Stepwise mutation of a minibinder against a transposase

The target was a transposase, an enzyme of the kind that moves DNA segments within genomes, and the sequence used may represent only one domain. The binding site combined aromatic side chains on its strands with a lysine-bearing helix and the loop that follows it. All structures and binding effects described here were inferred by computation, and none was observed experimentally.

Target sequence: MTVARQLTAQLSLRKSLSYTGISHNKWYYSKTKRDMSIDKAVSDTVQKIGTARPTYGTRRMAAAASRELHIPVNRKKIQRIFHKLGWIEPAKTKKDIIVSKKKLFKPTAPNQLWQTDMTYVWCGVDGWCYCFNVIDTFSRKWISYSFDVTASKNAAVDSITNAIAIAKPDCSKLVIRTDNGSQYVSKKFRESISIFGARQEFIWHHTPQQNGHVESFHKTLKKEYIWPHEFANYQDAESIIADAYADYNSSRIHSSLGYVTPDEFLVSWEMKHK

Starting binder sequence: SREEAEERRLRADARRFAQAIRRGEEPLSALNAFPDLSGREKQLLHDAGEEADGDEEELVERFLEMYREFRAR

A model of the two together, with the target as the first chain:
């Protein structure tokens, strides 16, 4: 501080702070009193949330802290806290900017468009296991899953059957979008969808972005719930997936929803559209 | 040299894995190209392959990079 004060007498404040390596904001910060109780509360809250959710970047953390403290917490304060704690913000994933000139069916309400697909989970002695997931694209709700040691055509149908039992949609207004995988082109799957009264919609070949919501869901499932674990067997993985199902829908906030959970989004939407 | 021959062999095995991922084939048998992987490492390699947008050669280079990182630990 002494060197910076001497230089300030001869140079503009910004230039003198630049020579000492003291940023303009740091200089004023050290000279002004701040509400230290609020700063401590934010730091304590960030540490608590970050321990439970180590994948949260600064933007999601700012939203989460703001929600818990009921005060606005800006991203810059979160960045400073991360720096002080030595936490590294996850690298930003490059997004595809490909915009389709024609969109397939576009929902205007929950349970109008479901996307479904399968992903693999390594389960130790039981080998690769198969997780069939059903996502409501409007609310991002993880409606249901089917997790099996075999990739049977029953598992794909079971995931939809479970989703219908849970969400109880108007099937006459429901579109179920799938890729062209053998489980989804099968007569069994197509007839099951027809029996429910819903319509199946296939993505176009080589156009995976048309199933992008379930693809984005699988990235979240893997990064936040699967990759942190070493599963010894099927039961280990199934236990974690069951916990993830509850956490994803009721506790994890989503940027695409304005940083609320899928369950909160649905409650809010239903209240507005009674 | 021995090192060059092993690198060529590893690259060929990485290509077989990349091709299996691109064909939508079951990944377990193709993972034999990367011996001594933990379960988590198998999961990470598989998921990187499913997430990748690049062509076969880009996928091969990504797998080799990940494998070398796993072995450097």
């Amino acid at each position: 501080m002494t060197v910076a004060r001497q230089l300030t007498a001869q140079l503009s404040l910004r230039k003198s702070l630049s020579y000492t390596g003291i940023s303009h904001n740091k200089w004023y910060y050290s000279k002004t009193k701040r509400d230290m109780s609020i700063d401590k509360a934010v730091s304590d809250t960030v540490q608590k949330i970050g321990t439970a959710r180590p994948t949260y970047g600064t933007r999601r953390m700012a939203a989460a802290a703001s929600r818990e403290l009921h005060i606005p917490v800006n991203r810059k304060k979160i960045q400073r806290i991360f720096h002080k704690l030595g936490w590294i913000e996850p690298a930003k994933t490059k997004k595809d900017i490909i915009v389709s000139k024609k969109k397939l069916f576009k929902p205007t309400a929950p349970n109008q468009l479901w996307q479904t697909d399968m992903t693999y989970v390594w389960c130790g002695v039981d080998g690769w296991c198969y997780c069939f997931n059903v996502i409501d694209t409007f609310s991002r709700k993880w409606i249901s899953y089917s997790f099996d040691v075999t990739a049977s055509k029953n598992a794909a149908v079971d995931s939809i059957t479970n989703a219908i039992a849970i969400a109880k949609p108007d099937c006459s207004k429901l579109v179920i979008r799938t890729d062209n995988g053998s489980q989804y082109v099968s007569k069994k799957f197509r007839e099951s969808i027809s029996i429910f009264g819903a319509r199946q919609e296939f993505i176009w070949h080589h156009t995976p972005q048309q199933n992008g919501h379930v693809e984005s869901f699988h990235k979240t499932l893997k990064k936040e719930y699967i990759w942190p674990h070493e599963f010894a067997n099927y039961q280990d993985a199934e236990s974690i997936i069951a916990d993830a199902y509850a956490d994803y829908n009721s506790s994890r906030i989503h940027s695409s929803l304005g940083y609320v959970t899928p369950d909160e989004f649905l409650v809010s939407w239903e209240m507005k559209h009674k | 040299s021995r090192e060059e021959a092993e690198e060529r062999r590893l690259r060929a095995d990485a290509r077989r894995f990349a091709q299996a991922i691109r064909r939508g084939e079951e990944p377990l048998s193709a993972l034999n190209a990367f011996p001594d992987l933990s379960g988590r490492e198998k999961q990470l390699l598989h998921d990187a392959g499913e997430e990748a947008d690049g062509d076969e050669e880009e996928l091969v280079e990504r797998f080799l990079e990940m494998y070398r990182e796993f072995r450097a630990r």

The starting design was a helical protein of 73 residues. Its second helix laid P27, L28 and L31 against target W128. Its third helix ran from R40, beside target W227 and E230, through K42, Q43 and H46, near target Y120, W122 and W128, to D47 at target K222. Each mutant was made from the best design so far and compared with it. Mutations always refer to the binder.

For the R40K/E69R mutant, predicted target affinity was higher than that of the starting design. R40, in the third helix, had packed against target W227 and E230 and formed hydrogen bonds with both, whereas the lysine only grazed this loop. Position 69, in the fourth helix, made no steady contact as either residue. Elsewhere, binder E50 gained a hydrogen bond to target T119. These contacts did not readily explain the gain, and neither mutation could be credited alone. Both were carried forward.

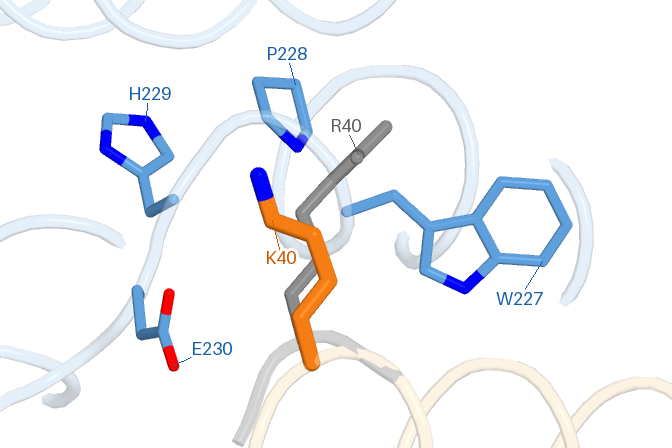
R40K beside target W227, P228, H229 and E230, with the old side chain in gray, the new one in orange and target residues in blue. Here and below, any dashes link polar atoms that lie close in one sampled model; some don't hold up in repeat predictions, and the text doesn't count them.

Edited by L28D, K40P and Q43E, the binder was predicted to bind much less strongly. No reliable pose emerged. L28 had packed against target Y120 and W128, while Q43 had hydrogen-bonded to the backbone of target Y120 and W122 and rested on I226. Aspartate offers little surface to aromatic rings, glutamate lacks the hydrogen-bond donor of the glutamine amide, and proline can disturb a helix. Any of these could have contributed, and the mutant was discarded.

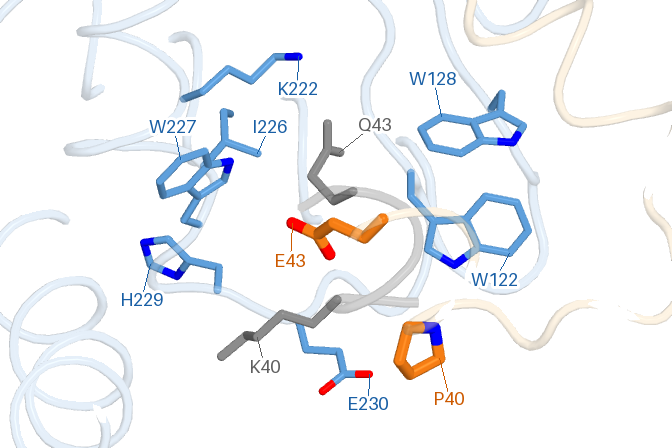
Q43E and K40P laid onto the earlier design's pose, near target W122, I226, W227 and E230.

Introducing D47A gave far looser predicted binding, with no dependable placement on the target. From the third helix, D47 had formed a salt bridge with target K222 and a hydrogen bond with W227, packing against both. The methyl group of alanine can supply neither polar interaction. Because the mutation stood alone, it suggested that this carboxylate was an anchor of the interface, and D47 was retained.

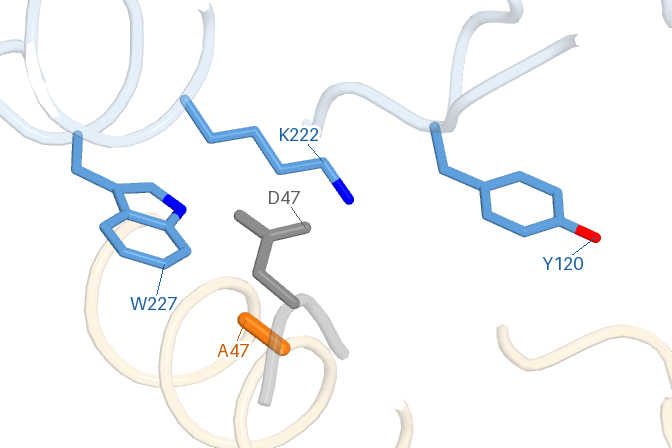
D47A with target Y120, K222 and W227.

With K40N, H46N and E51W engineered into it, the binder was expected to be a much looser partner for the target. The complex could not be modelled with confidence. All three positions lay in the third helix, where K40 had only brushed the target, H46 had packed against target Y120 and W128, and E51 had rested on target K219. Losing the histidine ring may have weakened the aromatic packing, and tryptophan removed a negative charge near a lysine, but the effects could not be separated. None was kept.

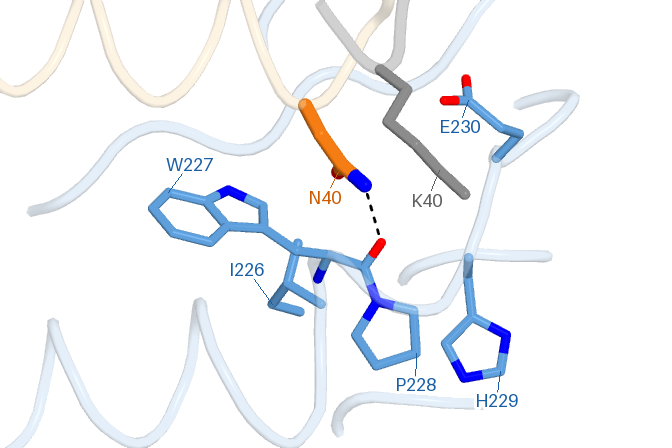
K40N near target I226, W227, P228, H229 and E230.

Under L28M, D47Y and E50H, the modelled interface became far weaker. No credible pose was found. Binder D47 and E50 had both formed salt bridges with target K222, so this mutant removed the acidic partners of that lysine and placed a bulky ring at position 47. The result agreed with D47A, although E50H and the replacement of L28 at target Y120 and W128 may also have mattered. The mutant was set aside.

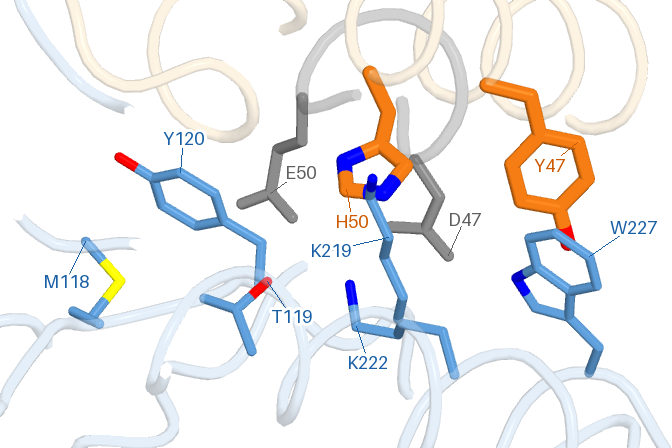
D47Y and E50H laid onto the earlier design's pose, near target T119, K219, K222 and W227.

When L28E was introduced, the predicted complex was tighter. Like leucine, the glutamate in the second helix packed against target Y120 and W128, and it added a backbone hydrogen bond with W128. Its methylene groups can lie on aromatic rings while its charged tip stays hydrated. The pose also shifted, bringing fourth-helix M66 onto target W227 and F70 onto W227 and P228, while binder E50 and E51 lost their contacts with target T119 and K219, respectively. The gain may therefore have come largely from recruiting the fourth helix. L28E joined the best design so far.

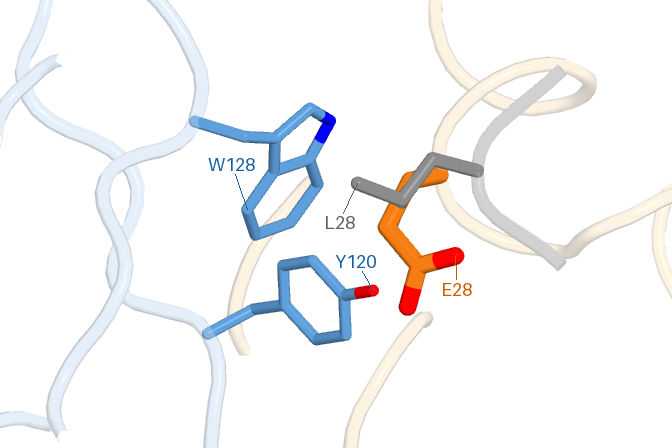
L28E against target Y120 and W128.

For the A33G mutant, computed affinity was far lower, and the binding pose was uncertain. A33, in the second helix, had made no steady contact with the target, so no lost contact accounted for the result. Glycine favors helices much less than alanine does and may have loosened the segment presenting binder E28 and L31. Alanine was retained.

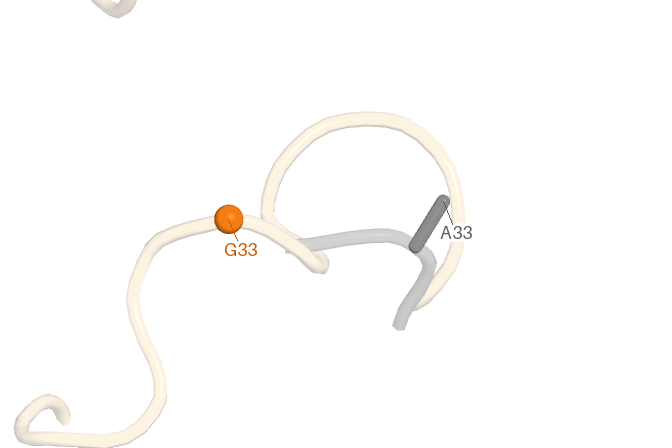
A33G laid onto the earlier design's pose, with no target residue close enough to be drawn.

Edited by A20R, the binder was predicted to bind about as strongly as before. Neither residue at this first-helix position touched the target steadily. The pose shifted and binder E28 gained a hydrogen bond to target Y120, without evident benefit. The mutation was not adopted.

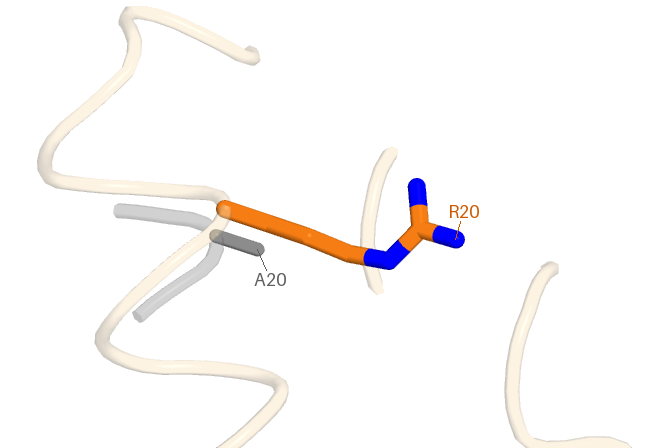
A20R, with no target residue close enough to be drawn.

Introducing K42R, D53G and L64M gave tighter predicted binding. In the third helix, K42 had packed against target W122 alone, whereas arginine reached both W122 and W128. Its flat, positively charged guanidinium group is well suited to tryptophan rings. Positions 53, in a loop, and 64, in the fourth helix, made no steady contact before or after, and binder F70 gained packing against target K223. K42R offered the most direct explanation, but it was not tested alone. All three mutations were carried forward.

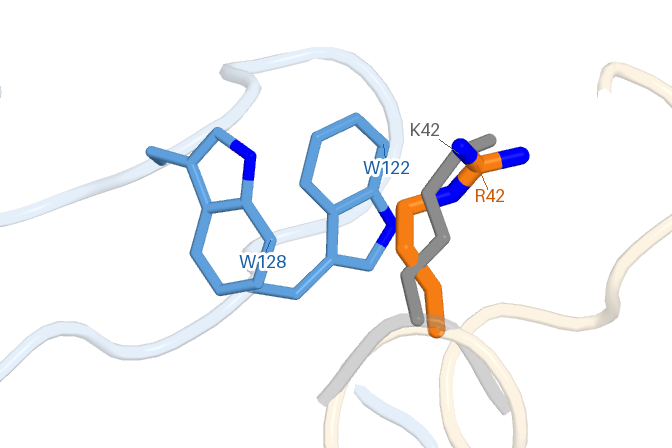
K42R against target W122 and W128.

With G39A and A72D engineered into it, the binder was expected to be a looser partner. G39, early in the third helix, had made a backbone hydrogen bond to target E230. Alanine packed against E230 instead, as did the neighboring binder K40, so the added methyl group may have obstructed the close approach of the backbone. Loop position 72 made no steady contact as either residue, although an effect of its new charge could not be excluded. Neither mutation was kept.

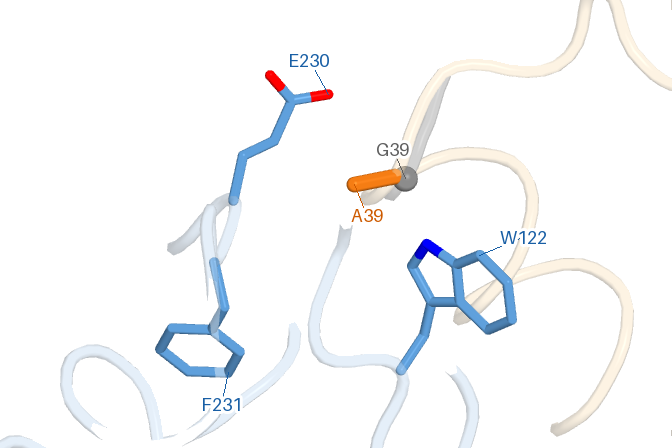
G39A near target W122, E230 and F231.

Under E28Y, K40I and A72I, the modelled interface became much weaker. Tyrosine still packed against target Y120 and W128, but I40 lay on target W227 in place of the backbone hydrogen bond from K40 to target E230, and I72 only skimmed target I88. The pose shifted. Binder Q43 moved onto target W128 and W227, losing its hydrogen bond to the Y120 backbone and its packing on I226, and binder H46 left Y120. The new hydrophobic contacts apparently did not compensate for displacing the third helix, and the mutant was rejected.

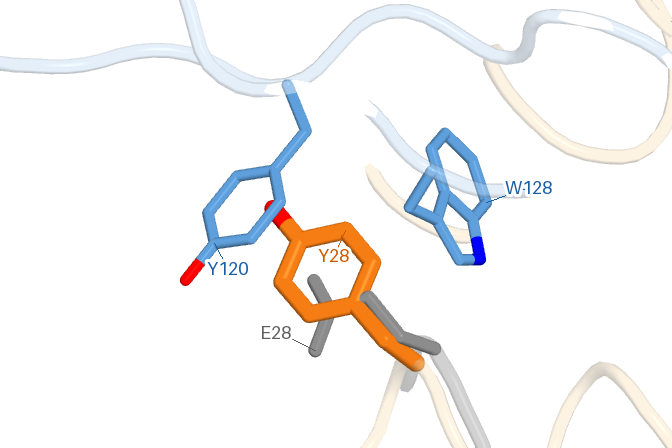
E28Y against target Y120 and W128.

When E28H, G39K and R73I were introduced, the predicted complex was far weaker. Its geometry could not be assigned reliably. E28 had packed against target Y120 and W128, G39 had hydrogen-bonded through its backbone to target E230, and terminal R73 had made no steady contact. A lysine at position 39 may have crowded the interface, consistent with the earlier alanine, but neither mutant isolated that position. The best design so far was unchanged.

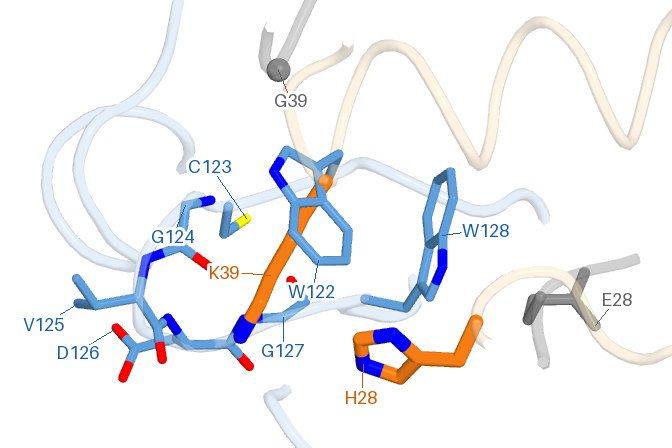
E28H and G39K laid onto the earlier design's pose, near the target segment from W122 to W128.

For the E58K/F70Y/R73Y mutant, predicted affinity was higher. Y70 preserved the packing of phenylalanine against target K223, W227 and P228, and its hydroxyl allowed a hydrogen bond to the K223 backbone. Y73, unlike the arginine it replaced, packed against target P54 and P228, whose proline rings make good partners for aromatic side chains. Position 58, in the fourth helix, stayed without steady contact, and binder R69 no longer lay near the like charge of target K223. Both tyrosines plausibly contributed, though their shares were unresolved. All three mutations were adopted.

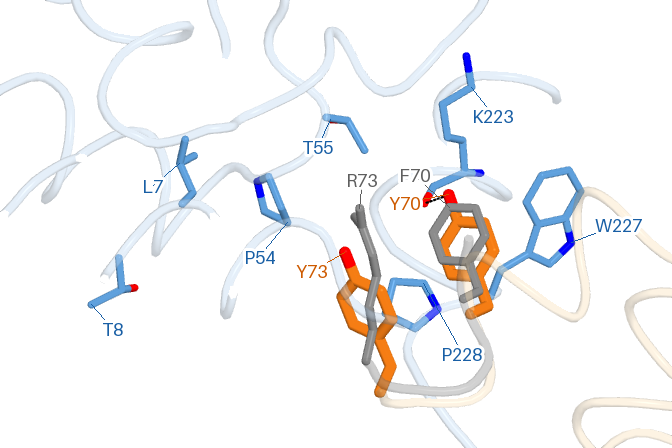
F70Y and R73Y near target P54, K223, W227 and P228.

Edited by R69W, the binder was predicted to bind with much the same strength. Arginine and tryptophan both packed against target P90 from the fourth helix, suggesting that either large side chain could serve this contact. R69 was retained.

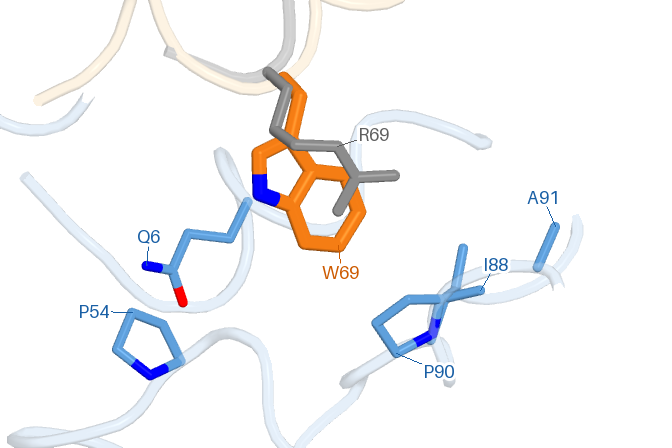
R69W near target P54, I88, P90 and A91.

The best design overall was the E58K/F70Y/R73Y mutant, which also carried L28E, R40K, K42R, D53G, L64M and E69R. It had a confidently modelled interface and was predicted to bind far better than the starting design.

Final binder sequence: SREEAEERRLRADARRFAQAIRRGEEPESALNAFPDLSGKERQLLHDAGEEAGGDEEKLVERFMEMYRRYRAY

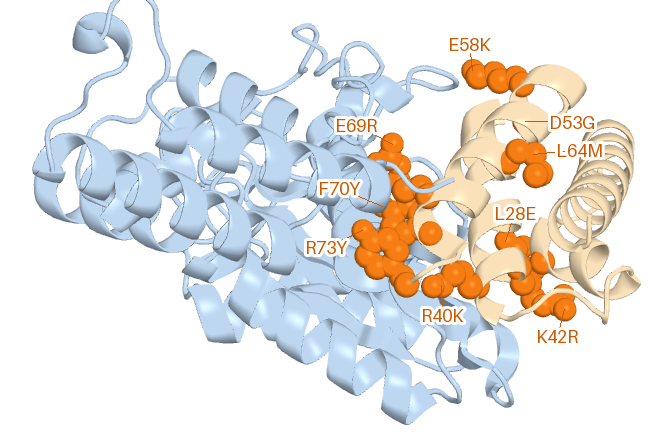
The final complex, with the target in pale blue, the binder in pale orange and side chains that differ from the start as orange spheres.

Overall, the predictions favored a third helix anchored by a carboxylate at position 47, facing target K222 and W227, with Q43 bonded to the target's strand backbone and a small residue, glycine, at position 39 beside target E230. They favored covering target Y120, W122 and W128 with binder E28, L31, R42 and H46, and glutamate was preferred to leucine at position 28. On the other side of the site, the best design placed L44 and M66 on target W227, tyrosine at position 70 against target K223, W227 and P228, and tyrosine at position 73 against target P54 and P228. Position 69 accepted arginine or tryptophan. The clearest changes to avoid were removal of the D47 carboxylate and glycine at helical position 33. Side chains at position 39 and hydrophobic substitutions that displaced the third helix also appeared unfavorable, although that evidence came only from combined mutations.